The target was an HTH iclR-type domain-containing protein from a Thermoprotei archaeon.

Target sequence (possibly a single domain): MRHEVTYFEKIFGNRVSVKVLQLLVEKKGRFFSVREIARRLKVSESSVARVLNTLTMQGIVECVAVSSAKARKVYRLRDGPLAKKLRELHEALQTHFERLESSGDL

Starting nanobody binder, numbered sequentially: EVQLVESGGGLVQPGGSLRLSCAASGGISSDDQMGWFRQAPGKEREFVAAILPEDGITAYADSVKGRFTISADNSKNTAYLQMNSLKPEDTAVYYCAKIDEDGDADWGQGTLVTVSS

The two are predicted to dock like this:
Amino acid sequence: MRHEVTYFEKIFGNRVSVKVLQLLVEKKGRFFSVREIARRLKVSESSVARVLNTLTMQGIVECVAVSSAKARKVYRLRDGPLAKKLRELHEALQTHFERLESSGDL
Amino acid sequence: EVQLVESGGGLVQPGGSLRLSCAASGGISSDDQMGWFRQAPGKEREFVAAILPEDGITAYADSVKGRFTISADNSKNTAYLQMNSLKPEDTAVYYCAKIDEDGDADWGQGTLVTVSS
């Protein structure tokens, strides 16, 4: 199982932005903190925060403040047509690469 | 198959209160996030509130912060939304969602809240 090498990374490269986007697409509508994403992806919190701020400014991710009045924020993939297309792409890439692996063409 | 059943909607005057309930027949695990969303006619569904398993963190949309309170009673497999100081713009169908650790959401059928004099 190649869960650690994502199909988005195979197409778009091994950047933190690609890893973050893949995780959010894979986990659909789940909320994440910067720390949780950083821990799952084994990358720095500062890199994750920078990516999430960019994706939020671009309208791809939604950000909500935590009610504890701290500067904590949680993030999720914003629902909508773009998110639907990203999930469809993820599924298509998964199917494509699984076919190549079972046929031995990789 | 998890079913979510919302209840507690109805007609209320501005300034009034309602308490929504969401019963999850398959239970609420310690890793599940519970959320409330709403959709007014002609608008996209929007986030209202969520309760996250990590440290009991609650999150609210700016439009409802200070007026709405989300809670959960996992022993009863139920999430609640206490809505106070209701305004006409809160009129919508309110949906409960249970989001597991894989990001798969189960949605309820919705309960209508109408705030009108």

All structures and effects on binding were computational predictions, not measurements.

## Variant 1: Thr58Arg

Binder Thr58, in CDR2, hydrogen-bonded to target Ser67 through both backbone and side chain. The Thr58Arg variant was predicted to gain affinity and became the template, the design on which further mutations were made. Arg58 only grazed target Val66, and binder Tyr60 lost its packing against target Ser67, so the contacts did not explain the gain.

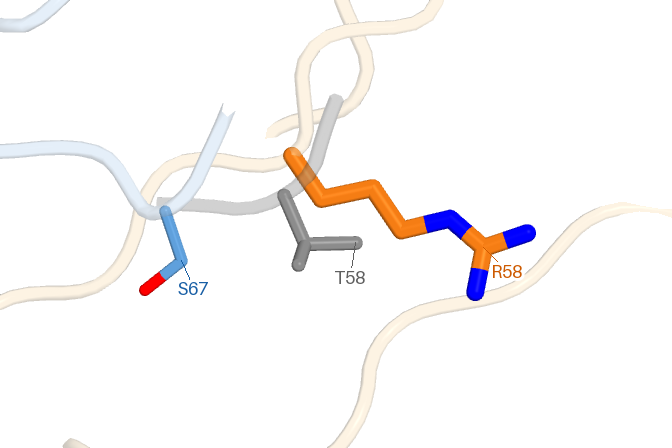
Thr58Arg beside target Ser67, with the old side chain in gray, the new one in orange and the target in blue. Only one of the repeated predictions is pictured each time, with dashes for its possible hydrogen bonds; the text follows the consensus of the predictions, so the two can differ.

## Variant 2: Leu52Ile

Leu52, in CDR2, rested against target Phe31 and Val74. For predicted binding, Leu52Ile was inconsequential, and the template kept leucine. Ile52 met the same two residues, suggesting that this hydrophobic patch accepted either branching pattern in a side chain of this size.

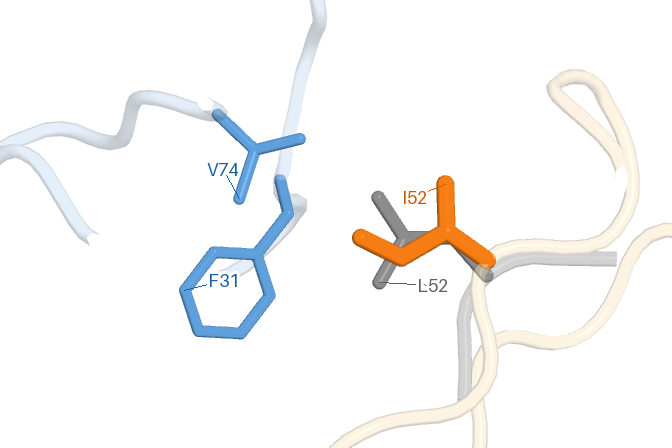
Leu52Ile with target Phe31 and Val74.

## Variant 3: Ala50Val, Leu52Lys, Ala59Val

In CDR2, Ala50 contacted target Phe31, Leu52 contacted Phe31 and Val74, and Ala59 brushed Val64, Val66 and Val74. The computed effect of the three mutations on binding was a large reduction, and they were discarded. The binder could no longer be placed reliably. A lysine charge against a hydrophobic patch was a plausible cause, although crowding by either valine could not be excluded.

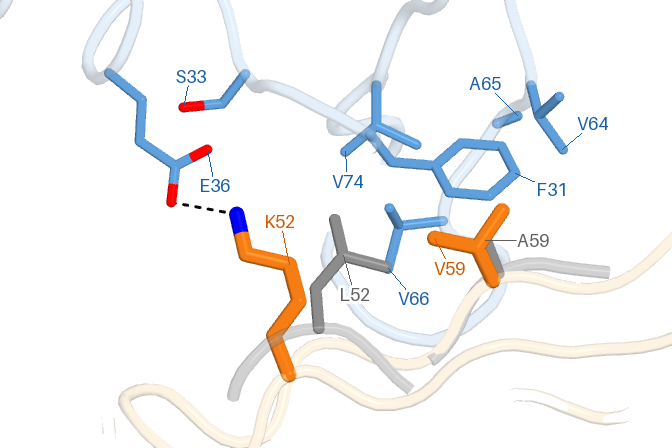
Leu52Lys and Ala59Val amid target residues including Phe31, Glu36, Val64, Val66 and Val74.

## Variant 4: Asp32Tyr, Glu101Phe

Asp32, in CDR1, made slight contact with target Arg30. Glu101, in CDR3, formed salt bridges with target Arg30 and Arg40, and its backbone hydrogen-bonded to Lys27. Modelled binding showed a loss relative to the template, which was retained. Tyr32 had no steady partner, Phe101 lay against target Arg40, and binder Asp31 and Ile99 lost their backbone hydrogen bonds to target Arg30. Aromatic packing probably could not replace the salt bridges, though neither mutation was tested alone.

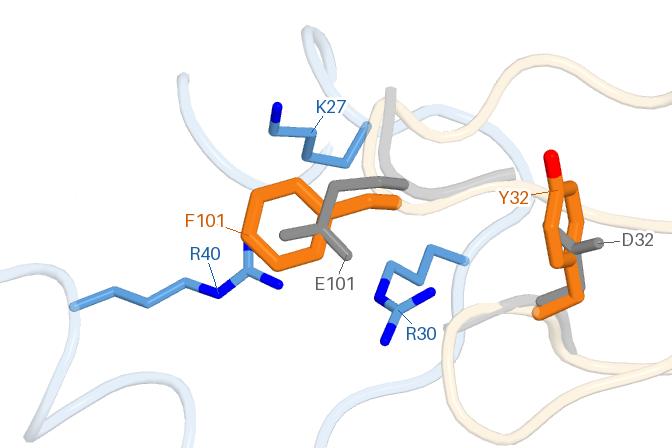
Glu101Phe and Asp32Tyr with target Lys27, Arg30 and Arg40.

## Variant 5: Ile57Pro, Gly103Leu

Ile57, in CDR2, sat against target Val66 and Val74, while Gly103, in CDR3, skimmed the target from Lys27 to Arg30. With Ile57Pro and Gly103Leu, predicted binding suffered greatly, and neither was kept. The binding mode became uncertain. Proline restricts the backbone and glycine permits conformations that leucine disfavors, so either mutation might have distorted its loop.

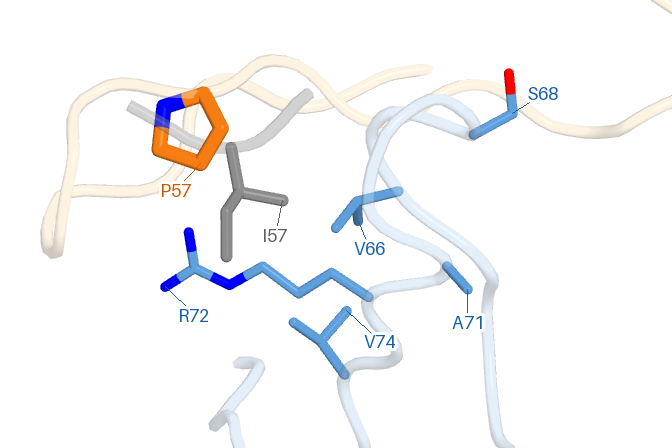
Ile57Pro with target Val66, Ser68, Ala71, Arg72 and Val74.

## Variant 6: Arg58Thr, Glu101Asp, Ala105Asp

Binder Arg58 grazed target Val66, Glu101 engaged target Lys27, Arg30 and Arg40, and Ala105, in CDR3, had no stable contact. The variant was predicted to lose much of its affinity and was dropped. No dependable complex emerged. Undoing the favorable Thr58Arg mutation probably contributed, but this variant could not apportion the loss.

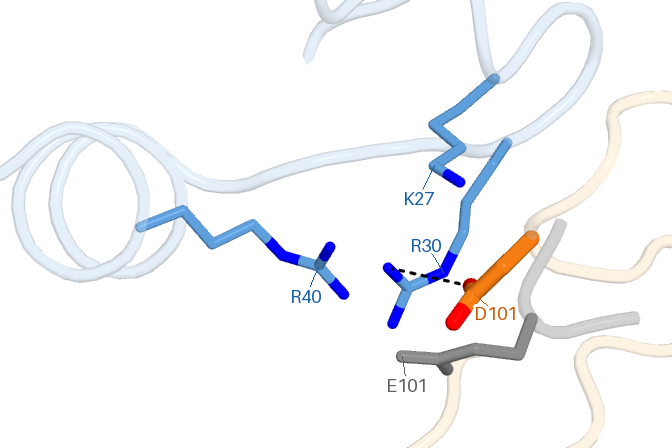
Glu101Asp with target Lys27, Arg30 and Arg40.

## Variant 7: Asp32Leu, Arg58Gly

Binder Asp32 and Arg58 made only glancing contact with target Arg30 and Val66, respectively. For computed binding, Asp32Leu with Arg58Gly was harmful, and the template stood. The binder's position was too uncertain to assign contacts. Since neither original residue contributed much directly, an indirect effect, such as glycine loosening CDR2, was possible.

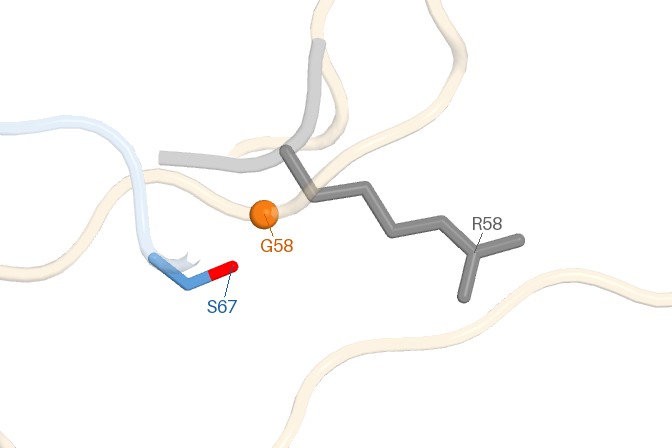
Arg58Gly with target Ser67.

## Variant 8: Ala50Pro

Binder Ala50 lay against target Phe31. The predicted effect of Ala50Pro on binding, judged against the template, was a large reduction, so alanine stayed. The variant had no well-defined placement. Proline lacks a backbone amide hydrogen and may have disrupted the strand that usually leads into CDR2.

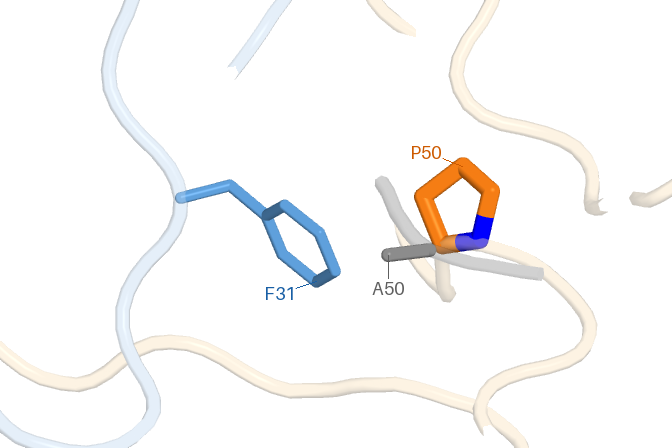
Ala50Pro with target Phe31, the variant superimposed on the template's pose.

## Variant 9: Glu101Asp

Binder Glu101 paired with target Arg30 and Arg40 and hydrogen-bonded to Lys27 through its own backbone. When binding was modelled for Glu101Asp alone, the result was approximate parity with the template, which remained unchanged. Asp101 preserved all these interactions, suggesting that charge mattered more than length. The loss in variant 6 therefore probably required at least one of its other mutations.

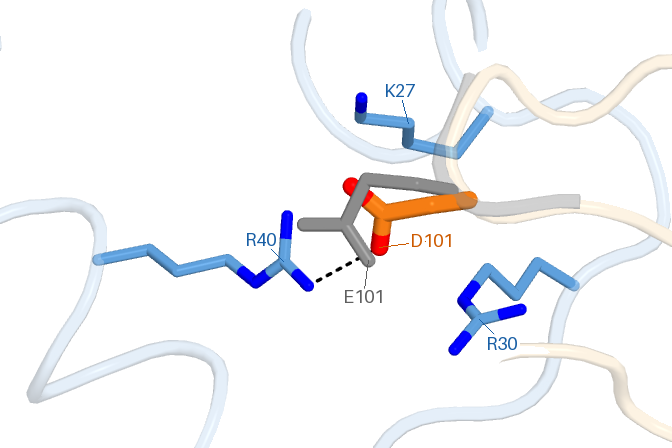
The single mutation Glu101Asp with target Lys27, Arg30 and Arg40.

## Variant 10: Leu52Trp, Asp100Glu, Glu101Gln

Binder Leu52 covered target Phe31 and Val74. In CDR3, the Asp100 backbone hydrogen-bonded to target Arg30, and Glu101 bridged Arg30 and Arg40. With the three mutations, predicted binding suffered, and none was adopted. The new contacts could not be established. The bulk of tryptophan and the neutrality of glutamine were both plausible causes.

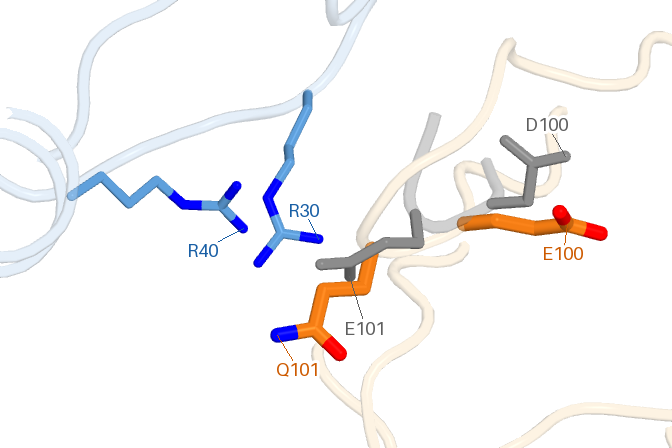
Glu101Gln and Asp100Glu with target Arg30 and Arg40.

## Variant 11: Asp31Asn, Ala50Ser

The backbone of Asp31, in CDR1, hydrogen-bonded to target Arg30, and binder Ala50 touched target Phe31. The variant was expected to lose affinity sharply and was set aside. Its orientation on the target was unresolved. A hydroxyl beside the phenyl ring, or less negative charge near the arginine, may have been responsible.

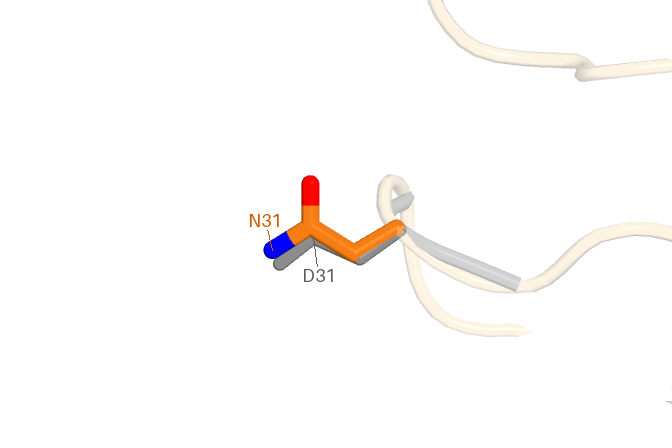
Asp31Asn superimposed on the template's pose, with no target residue near enough to be drawn.

## Variant 12: Leu52Tyr

Binder Leu52 made hydrophobic contact with target Phe31 and Val74. For predicted binding, Leu52Tyr was very harmful, and leucine was retained. No trustworthy arrangement of the complex was obtained. Given the tolerance of isoleucine and the loss in the tryptophan-containing variant, the site appeared to suit a medium aliphatic side chain better than a large ring.

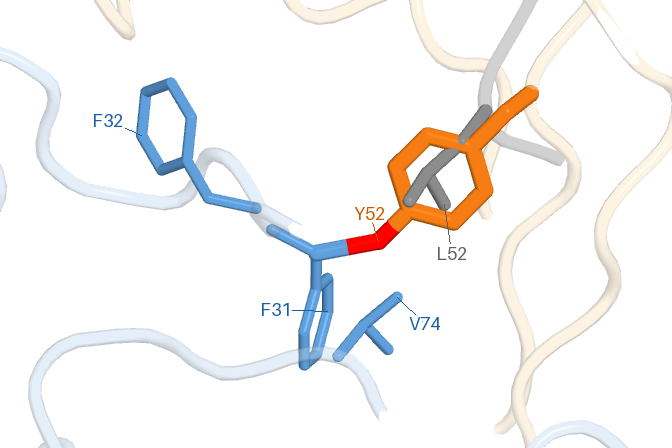
Leu52Tyr with target Phe31, Phe32 and Val74.

## Variant 13: Ala50Ile, Ala105Asp

Binder Ala50 contacted target Phe31, whereas Ala105 had no lasting partner. The computed effect of Ala50Ile with Ala105Asp on binding was an improvement, and this variant became the template. Ile50 still met target Phe31, and Asp105 made no steady contact. Binder Glu54 gained a salt bridge to target Arg39, and binder Ala59 and Tyr60 settled against target Val64 and Ser67, respectively. Binder Phe37 and Ile99 lost their packing with target Arg76 and Gly29.

Isoleucine may have filled the space beside target Phe31 more fully, though its effect was not separated from that of Asp105. On that reading, the similar Val50 was an unlikely cause of the loss in variant 3.

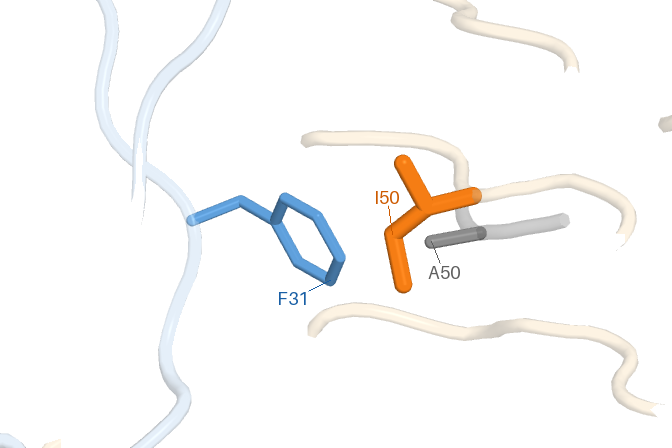
Ala50Ile with target Phe31.

## Variant 14: Leu52Lys, Ile57Leu

In the new template, binder Leu52 lay against target Phe31 and Phe32, and Ile57 against target Val66. Modelled binding of the variant showed a large loss, and both mutations were rejected. Lys52 formed a salt bridge with target Glu36, and Leu57 kept the Val66 contact. Binder Glu54 lost its bridge to target Arg39, and Ile99 its packing with target Phe31. The new ion pair probably did not compensate for the lost hydrophobic contact, although Leu57 may have contributed.

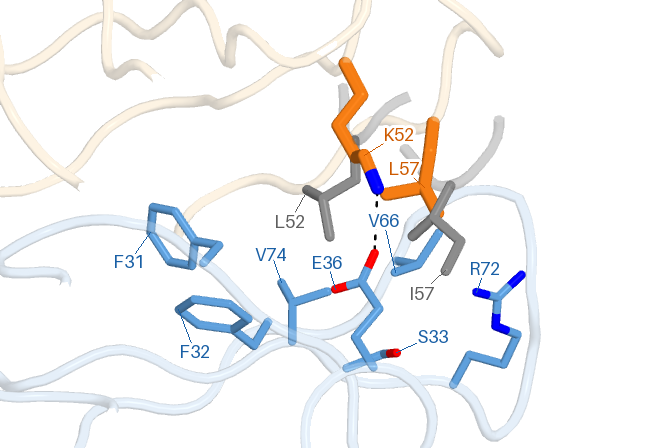
Ile57Leu and Leu52Lys amid target residues including Phe31, Phe32, Glu36 and Val66.

## Variant 15: Asp31Thr, Asp55Glu

The backbone of binder Asp31 hydrogen-bonded to target Arg30, and Asp55, in CDR2, scarcely reached target Arg35. With Asp31Thr and Asp55Glu, predicted binding improved, and both entered the template. Thr31 kept the backbone bond, while Glu55 hydrogen-bonded to target Ser33 despite approaching the like-charged Glu36. Binder Glu54 switched its salt bridge from target Arg39 to Arg30, and binder Phe37 and Ile57 gained packing with target Arg76 and Val74, respectively. The longer reach of glutamate may have helped, but neither mutation was isolated.

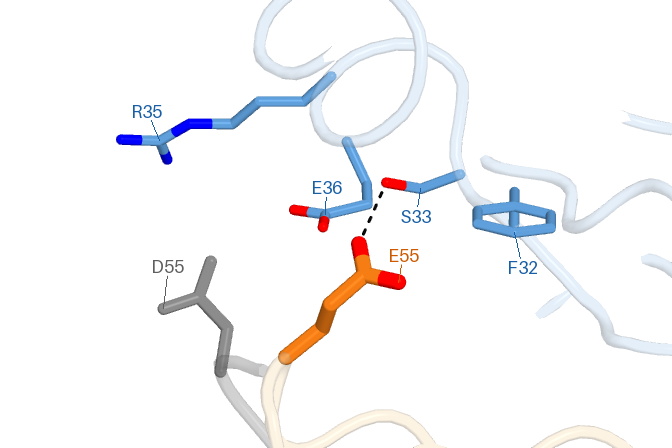
Asp55Glu with target Phe32, Ser33, Arg35 and Glu36.

## Variant 16: Asp100Glu, Glu101Leu

Binder Asp100 hydrogen-bonded through its backbone to target Arg30, and Glu101 held target Lys27, Arg30 and Arg40. The variant was predicted to lose considerable affinity and was not carried forward. Glu100 preserved the backbone bond, but Leu101 merely brushed the three basic residues. Loss of the salt bridges was the likeliest explanation, consistent with the variants containing Phe101 and Gln101, although each also carried other mutations.

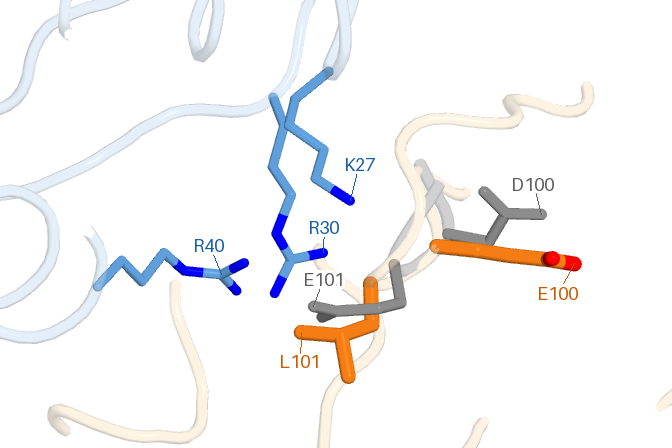
Glu101Leu and Asp100Glu with target Lys27, Arg30 and Arg40.

## Variant 17: Ile99Met, Asp100Arg, Asp104Lys

In CDR3, the backbones of Ile99 and Asp100 hydrogen-bonded to target Arg30, against which Ile99 also rested, and Asp104 formed a salt bridge with target Lys28. For computed binding, the three mutations were beneficial, and the variant became the template. Met99 kept the backbone bond and lay across target Gly29 and Arg30. Arg100 only grazed target Arg30, and Lys104 had no stable partner.

Elsewhere, binder Glu101 gained a salt bridge to target Lys27, Glu55 a hydrogen bond to the target Ser33 backbone, and Ile57 packing with target Arg72. These additions may have outweighed the lost interactions, but no single mutation could be credited.

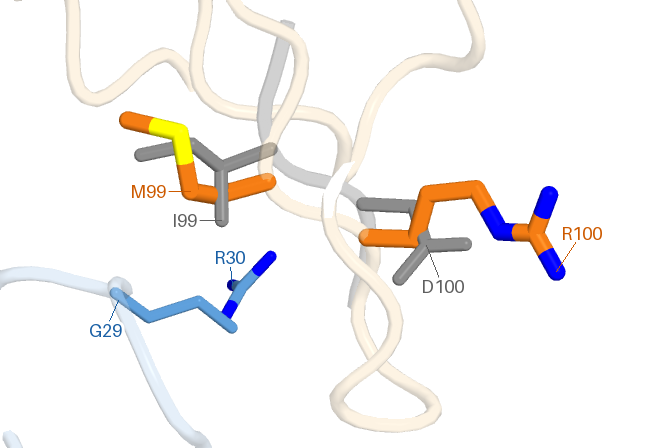
Ile99Met and Asp100Arg with target Gly29 and Arg30.

## Variant 18: Ile50Gln, Arg100Asp

Binder Ile50 sat against target Phe31, and Arg100 lightly contacted target Arg30. The predicted effect of Ile50Gln with Arg100Asp on binding was a large reduction, leaving the template in place. The binder adopted a different pose, in which Gln50 contacted target Phe31 and hydrogen-bonded to its backbone, while Asp100 just reached target Arg40. A polar amide may have unsettled the hydrophobic contact, although the charge reversal could also have mattered.

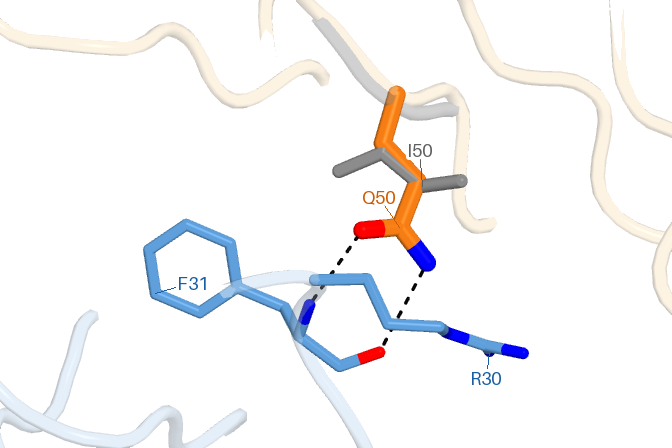
Ile50Gln with target Arg30 and Phe31, the template superimposed on the new pose.

## Variant 19: Ile50Ala, Glu55Asp

Binder Ile50 contacted target Phe31, while Glu55 hydrogen-bonded to target Ser33 and lay against Glu36. When binding was modelled for these two reversions, the result was a large loss, and the template was kept. The binder shifted: Ala50 only skimmed target Gly29 and Phe31, and Asp55 instead met target Val66 and formed a salt bridge with Arg72. Binder Phe47 lost its packing with target Val64, and Glu54 lost both its bridge to target Arg30 and its proximity to Glu36. The shorter side chains probably could not maintain the earlier fit, though their effects were not separable.

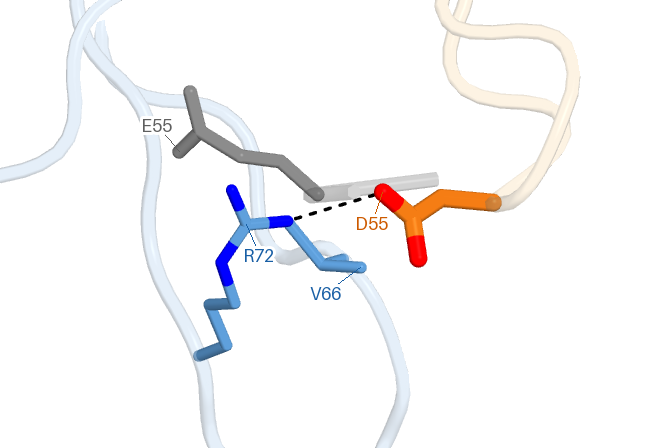
Glu55Asp with target Val66 and Arg72, the template superimposed on the new pose.

## Final design and target preferences

Variant 17 was the best design overall, with a confidently modelled interface and far better predicted binding than the starting nanobody. It carried Asp31Thr, Ala50Ile, Asp55Glu, Thr58Arg, Ile99Met, Asp100Arg, Asp104Lys and Ala105Asp.

Final sequence: EVQLVESGGGLVQPGGSLRLSCAASGGISSTDQMGWFRQAPGKEREFVAIILPEEGIRAYADSVKGRFTISADNSKNTAYLQMNSLKPEDTAVYYCAKMREDGKDDWGQGTLVTVSS

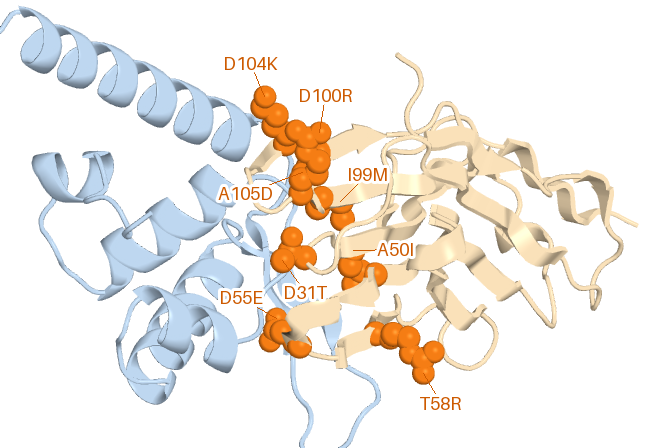
The final complex, with the target in pale blue, the binder in pale orange and side chains that differ from the start as orange spheres.

The predictions favored hydrophobic cover for target Phe31 and the nearby Val64, Val66 and Val74, supplied by binder Phe47, Ile50, Ile57 and leucine or isoleucine at position 52. Binder Gln33 added a hydrogen bond to the target Phe31 backbone, and Phe37 rested on target Arg76.

They also favored well-placed acids: glutamate or aspartate at binder position 101, facing target Lys27, Arg30 and Arg40, with binder Glu54 sharing the two arginines and Glu55 reaching target Ser33. The backbones of binder Thr31 and Met99 held target Arg30, and binder Asp105 ultimately contacted target Lys28 and Gly29. Acids were dispensable at binder positions 100 and 104, and arginine was preferred at 58 for reasons the contacts did not reveal.

The predictions most clearly disfavored proline at binder position 50 and tyrosine at 52. Evidence from combined mutations also argued against polar residues at 50, lysine or tryptophan at 52, proline at 57 and uncharged residues at 101.